Nanobody substitutions against a Cytophagales STAS/SEC14 domain-containing protein

The target was a STAS/SEC14 domain-containing protein from Cytophagales: MSILASFPTLVLHLHSGPSPALETEWLGFTGSKDFRRYLTAALELARQHRVRGWIANDQLLGAVRPTDLRWVAEHVLPTLAELGVVRFARLEAQETLNRMLIGHMYQNVTPALPLQEQSFADLTSARTWATELASPFTA

The starting nanobody, numbered sequentially like the target, was: QVQLQESGGGLVQPGGSLRLSCAASGSISDIDVMGWYRQAPGKQRELVAAITIDGFTVYADSVKGRFTISRDNAKNTVYLQMNSLKPEDTAVYYCTARLSDPSGTYWGQGTQVTVSS

Backbone model:
């Protein structure tokens, strides 16, 4: 695991290997401009490193505007599927309103995308699942 | 600054209904999310319901099917219709408003809801 980028409220980790994954570790509130800028950088790094997994660590994520959530649903998630991400692991926000609004967005969007979304209670399980190597006979 | 004024609290018997209202005033940009939290004595404050500016609603599991949140964006007012009230719903109910820029969460002073025979 290595740090690819570090912003004031977001750290991007690369989990290397045959099924690489990008982890977004949110550290707090991020204003709308920086929120979109940081995620755009994350998408570019995911493309450059040909990641197959994504780990959204939202445990400490601050408030997210409804319009930014819509942007994630309409732009970020489809772009991840287009890039070849097949496993989307997430850790839910600890702040109740964020957890419920973000959960609502995922429930409405991910069933229509060609990726598997799953929630986890702990980071180790999320990282393991997102980086699991496909069988050589199915890859 | 934004100020929130709750109304509609009171004493009601189990099975009864109450409607809470909360109006936001002051220097107001668009209010991204309006909602209600509650705090019972000795408990932590918990989310009851919230509604976004574009009409999405979320509810705590304990109130689903009994409470309905709505908002009037022209009046910057949020409502909580509370039906089938239970003693467990007894709490101080706080209105909240979350603004987008600058980001901030504003709280009302609270209104007491007491469900008792």
């Amino acid at each position: 695991m290595s740090i690819l980028a570090s912003f004031p409220t977001l750290v991007l980790h690369l989990h290397s290997g045959p099924s690489p994954a990008l982890e977004t570790e949110w550290l707090g509130f991020t204003g709308s401009k920086d929120f979109r800028r940081y995620l755009t950088a994350a998408l570019e790094l995911a493309r450059q490193h040909r990641v197959r997994g994504w780990i959204a660590n939202d445990q400490l994520l601050g408030a997210v505007r409804p319009t930014d959530l819509r942007w994630v649903a309409e732009h970020v998630l489809p772009t991840l599927a287009e890039l070849g991400v097949v496993r989307f692991a997430r850790l839910e926000a600890q702040e109740t309103l964020n957890r419920m609004l973000i959960g609502h967005m995922y429930q409405n969007v991910t069933p229509a995308l060609p990726l598997q979304e799953q929630s986890f209670a702990d980071l180790t399980s999320a990282r393991t699942w997102a980086t699991e190597l496909a069988s050589p006979f199915t890859a | 600054q934004v100020q929130l004024q709750e109304s509609g609290g009171g004493l009601v018997q189990p099975g009864g209904s109450l409607r809470l209202s909360c109006a936001a005033s002051g220097s107001i940009s668009d209010i991204d999310v309006m909602g209600w939290y509650r705090q019972a004595p000795g408990k932590q404050r918990e989310l009851v319901a919230a509604i976004t500016i574009d009409g999405f609603t979320v509810y705590a599991d304990s109130v689903k099917g009994r409470f309905t949140i709505s908002r009037d964006n022209a009046k910057n007012t949020v409502y909580l219709q509370m039906n089938s009230l239970k003693p467990e719903d007894t709490a101080v109910y706080y209105c909240t408003a979350r603004l987008s820029d600058p980001s901030g969460t504003y709280w009302g002073q609270g209104t007491q809801v007491t469900v008792s025979s």

None of these binders was made or assayed, so all structures and binding effects are predictions.

The Val58Ala mutant was predicted to outperform the starting nanobody and became the template. In CDR2, valine had touched Met100 and Leu101 on a target helix. Alanine reached only Met100, but the binder's Phe56 now met Leu101, and its Arg98 gained a hydrogen bond to the backbone of target Val64. The smaller side chain may have let its neighbors settle closer.

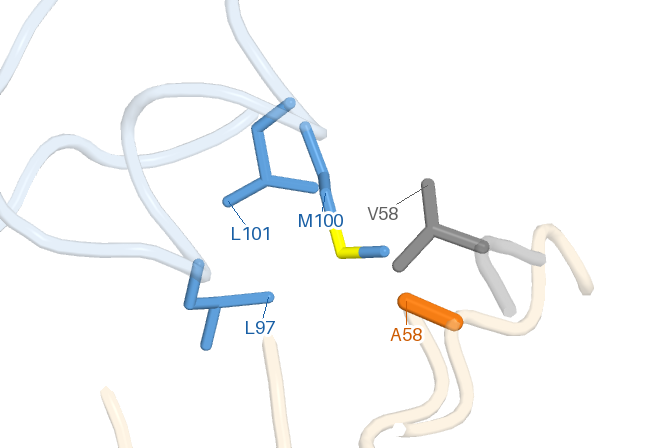
Val58Ala beside target Leu97, Met100 and Leu101, with the old side chain gray, the new one orange and the target's residues blue. Throughout, dashed lines are the polar contacts of just the one model drawn; the text counts only contacts that most of the models share.

Compared with the template, the binder carrying Leu99Phe + Ser100Thr in CDR3 showed a loss of predicted affinity. Threonine lay against target Phe29, Ala63 and Arg65, while phenylalanine found no lasting partner. The binder shifted, and its Asp32 and Tyr37 lost hydrogen bonds to target Thr67 and Glu95. The added bulk may have displaced it, and the pair was dropped.

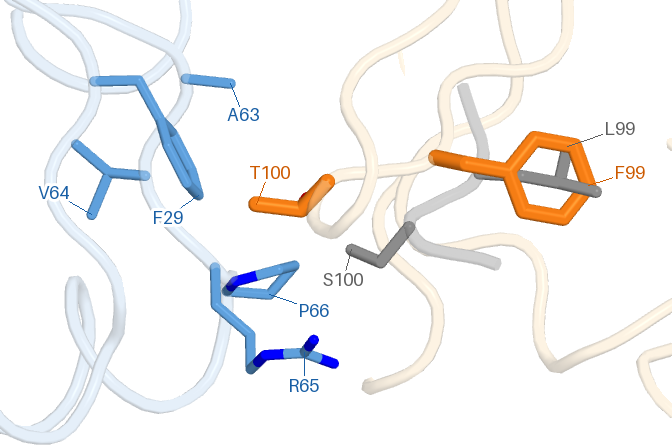
Leu99Phe + Ser100Thr near target Phe29, Ala63 and Arg65, with the old binder laid onto the new pose.

With Asp54Tyr + Thr105Asn, the modelled complex was much less stable, so the template stayed. Asp54 in CDR2 had formed a salt bridge with target Arg70. Tyrosine rested against Arg70 and nearby Pro66 and Thr67, but could not balance the charge. That seemed the likelier cause, since Thr105 in CDR3 had only grazed target Ala63, though neither substitution was tried alone.

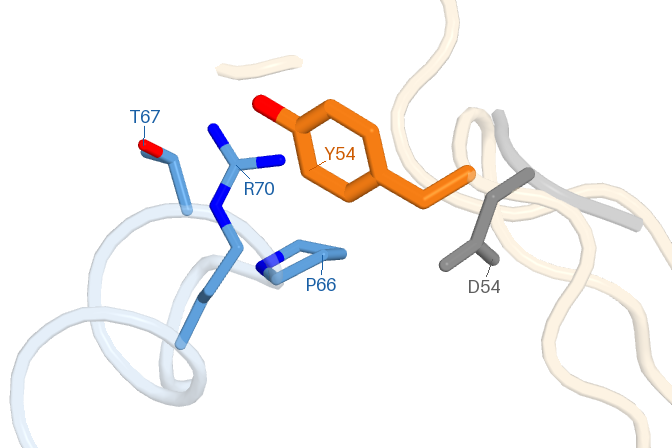
Asp54Tyr beside target Pro66, Thr67 and Arg70.

Ser103Asp pushed predicted binding upward and was kept. The CDR3 serine had touched target Gly31 and hydrogen-bonded to the backbone of target Ser32. Aspartate preserved both contacts and added a salt bridge to target Arg65, so the gain plausibly came from placing a negative charge beside this positive loop residue.

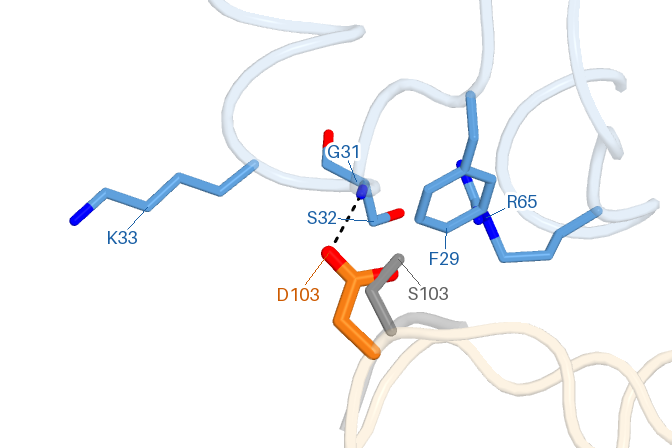
Ser103Asp among target Gly31, Ser32 and Arg65.

According to the prediction, Asp101Glu made the binder no better or worse at holding the target. Neither acid at this CDR3 position made a lasting contact, and the longer one kept the same charge. It was not adopted.

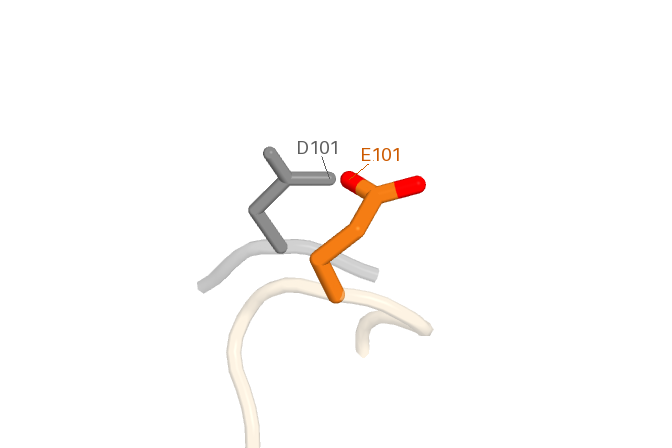
Asp101Glu, with no target residue close enough to be drawn.

The Tyr59Ile + Arg98Tyr + Gly104Val mutant was predicted to fall far short of the template, and could not be placed reliably on the target. Tyr59 in CDR2 and Gly104 in CDR3 had been peripheral. Arg98 in CDR3, however, had formed a salt bridge with target Glu95 and hydrogen bonds with target Asn98 and Val64. Tyrosine lacked its charge, but the loss could not be assigned to one substitution. All three were discarded.

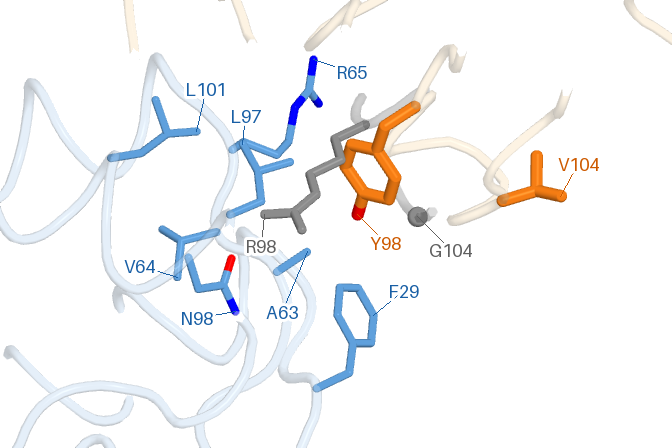
Arg98Tyr + Gly104Val near target Phe29, Val64, Leu97 and Asn98.

Relative to the template, the binder carrying Phe56Ile showed a large loss of computed affinity and was set aside. The CDR2 ring had covered target Leu101 and His104, whereas isoleucine reached only His104. With a small alanine at binder position 58, Leu101 was probably left poorly buried. Hydrogen bonds to target Val64, Thr67 and Glu95 also disappeared.

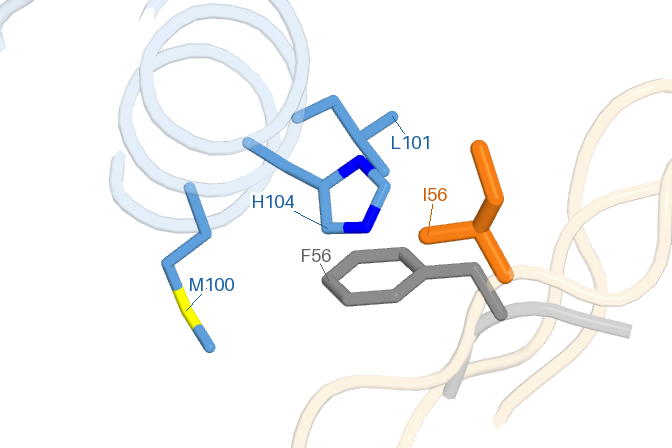
Phe56Ile beside target Met100, Leu101 and His104.

Once the binder acquired Gly104Ala, the complex was expected to be far less stable, and no dependable binding position emerged. Glycine had only brushed target Phe29, so the contacts did not explain the result. The shape of CDR3 in this template may have been sensitive to the change, and glycine stayed.

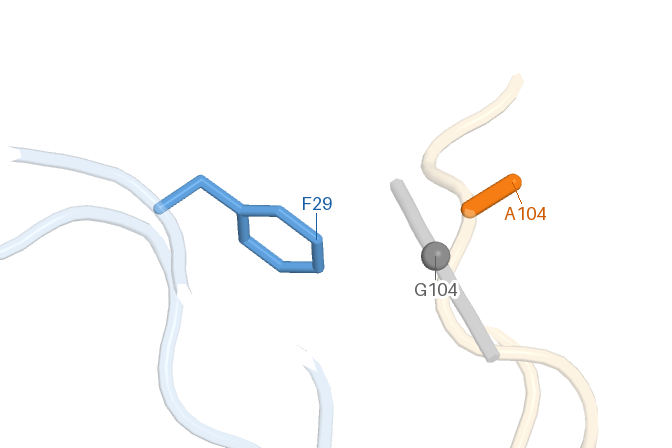
Gly104Ala near target Phe29.

Phe56Ile + Ala58Val + Pro102Arg moved predicted binding upward, giving a new template. Isoleucine again touched only target His104, but the restored valine and the binder's Thr52 now both met target Leu101. The binder's Asp32 also traded its hydrogen bond to target Thr67 for a salt bridge with Arg65. Position 102 in CDR3 made no lasting contact before or after. Valine plausibly compensated for the missing ring, although arginine's share could not be separated.

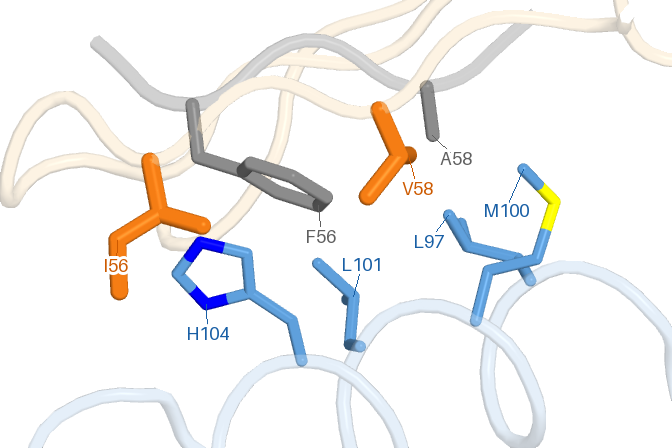
Phe56Ile + Ala58Val facing target Met100, Leu101 and His104.

In the model, Thr52Val + Arg98Lys made the binder much worse at holding the target, and both were rejected. Valine in CDR2 kept threonine's contacts with target Pro66 and Leu101. Lysine still touched target Leu97 but lost the bonds to target Glu95 and Asn98. This suggested that positive charge alone could not replace arginine's reach and its several hydrogen-bond donors.

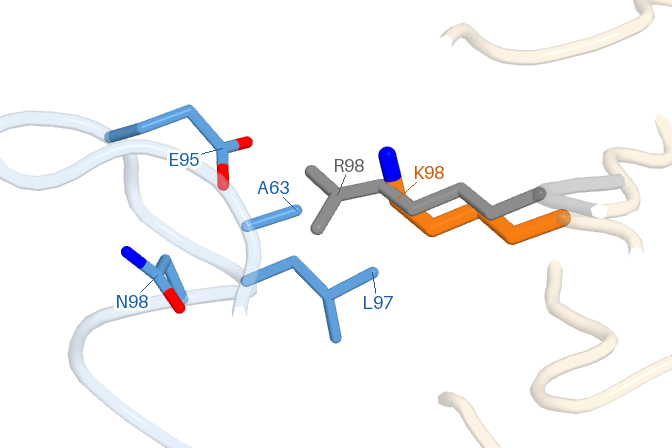
Arg98Lys among target Ala63, Glu95, Leu97 and Asn98.

The Gly104Arg mutant's predicted binding paralleled the template's, and it was not retained. Neither residue engaged the target. This template evidently tolerated a large side chain where an earlier one had not accepted alanine, so glycine was not a general requirement.

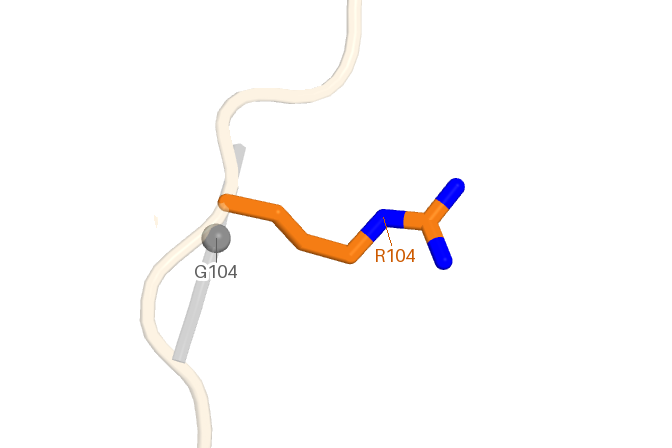
Gly104Arg, with no target residue within drawing range.

Against the template, the binder carrying Ile56Tyr showed a steep drop in predicted affinity and went no further. Tyrosine touched target His104, as isoleucine had, but the binder's Thr52 lost target Leu101. Phenylalanine had served here earlier, so the hydroxyl or the changed surroundings, rather than a ring as such, may have been responsible.

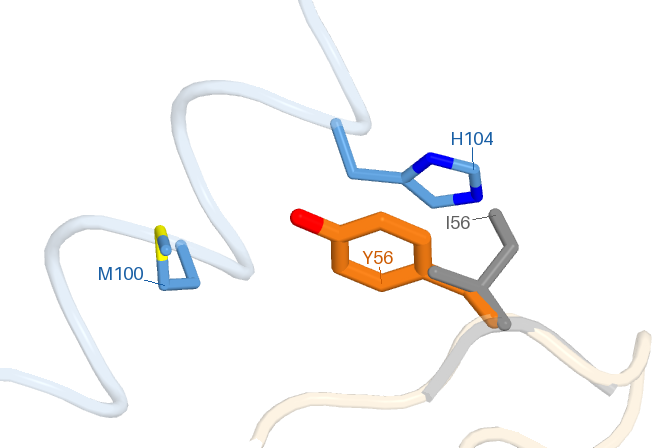
Ile56Tyr near target Met100 and His104, with the old binder laid onto the new pose.

With Asp32Thr + Asp54Gly + Arg98Asn, the computed complex became far less stable, leaving the template unchanged. Three salt bridges vanished together, those to target Arg65, Arg70 and Glu95 respectively. Threonine in CDR1 kept only target Pro66, glycine had no side chain to offer, and asparagine merely grazed target Leu97. Lost charge pairing was the likely cause, though the individual costs were unknown.

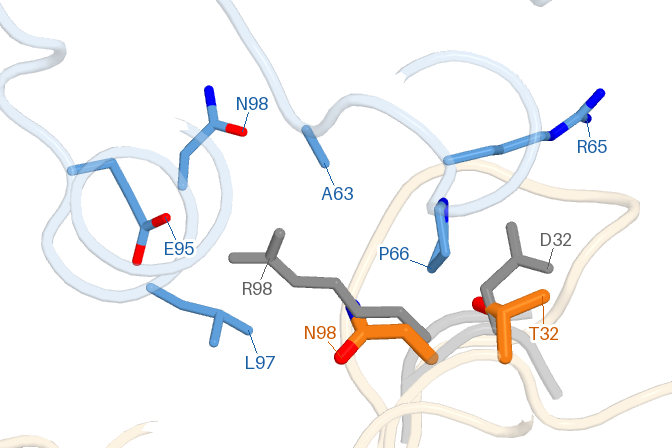
Asp32Thr + Arg98Asn near target Arg65, Pro66, Glu95 and Leu97.

Arg98Leu drove predicted binding sharply downward and was discarded. Leucine could bond with neither Glu95 nor Asn98 of the target, and it also lost arginine's contact with target Leu97. New hydrogen bonds from the CDR3 backbone to target Arg65 did not compensate. This single substitution gave the clearest evidence that Arg98 anchored the interface.

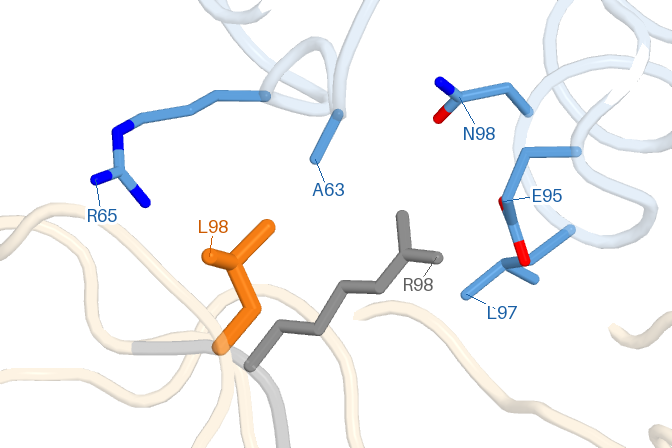
Arg98Leu among target Ala63, Glu95, Leu97 and Asn98.

By the prediction, Leu99Ile + Gly104Arg made the binder better at holding the target, and the pair entered the template. Neither CDR3 position had a lasting target contact before or after, but the binder's Asp101 gained a hydrogen bond to the backbone of target Ser32. Because Gly104Arg alone had been neutral, the gain pointed to isoleucine or to the combination, perhaps acting through the loop's shape.

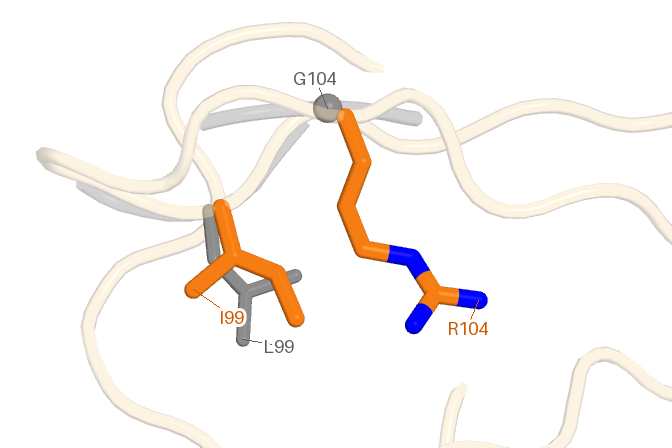
Leu99Ile + Gly104Arg, with no target residue near enough to be drawn.

The Ile56Thr + Asp101His + Arg102Ser mutant was predicted to bind about as well as the template, which remained in place. Threonine kept the contact with target His104. Histidine exchanged aspartate's hydrogen bond to target Ser32 for one to Arg65, and position 102 stayed marginal. Small gains and losses may have cancelled.

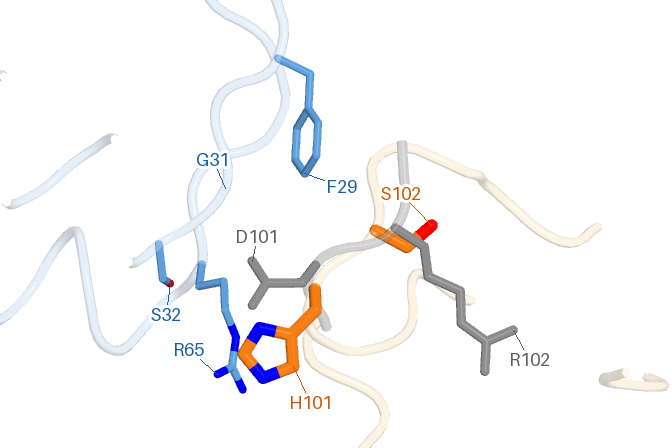
Asp101His + Arg102Ser near target Phe29, Ser32 and Arg65.

Compared with the template, the binder carrying Val58Thr showed a large loss of modelled affinity and was not kept. Threonine is close to valine in size but swaps a methyl for a hydroxyl, and it held target Met100 while losing Leu101. A polar group probably suited this hydrophobic patch poorly, especially with no Phe56 in the binder to cover Leu101.

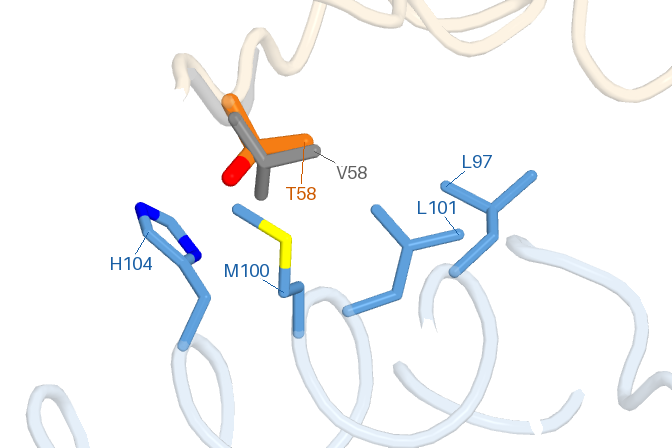
Val58Thr beside target Leu97, Met100 and Leu101.

The best design overall carried Phe56Ile + Leu99Ile + Pro102Arg + Ser103Asp + Gly104Arg, with position 58 back at valine. It had a confidently modelled interface and was predicted to bind far better than the starting nanobody: QVQLQESGGGLVQPGGSLRLSCAASGSISDIDVMGWYRQAPGKQRELVAAITIDGITVYADSVKGRFTISRDNAKNTVYLQMNSLKPEDTAVYYCTARISDRDRTYWGQGTQVTVSS

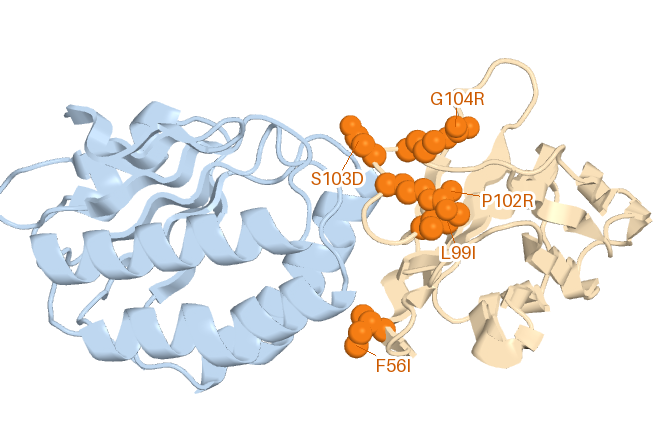
The whole final complex, with the target pale blue, the binder pale orange and the side chains that differ from the start as orange spheres.

Overall, the predictions favored hydrophobic cover for one target helix, bordered by paired charges. The binder's Arg98 was the firmest requirement, bonding to target Glu95 and Asn98 while lying against Ala63 and Leu97, and every mutant that replaced it fared much worse. Binder Asp32 and Asp54 paired with target Arg65 and Arg70, although they were only ever replaced alongside other residues. Aspartate was also favored over serine at binder position 103, even though its salt bridge was absent from the final model.

The helical patch of target Leu97, Met100, Leu101 and His104 was covered by the binder's framework Leu47 together with Thr52, Ile56 and Val58. Positions 56 and 58 appeared to work as a unit, with Phe56 suiting Ala58 and Ile56 suiting Val58, so that Leu101 stayed covered. The predictions argued against Ile56 with Ala58, and against Tyr56 or Thr58 in the later templates. CDR3 positions 99, 102 and 104 made little direct contact, and the favored Ile99, Arg102 and Arg104 were supported only in combinations, so changes there are best judged on the template that will carry them.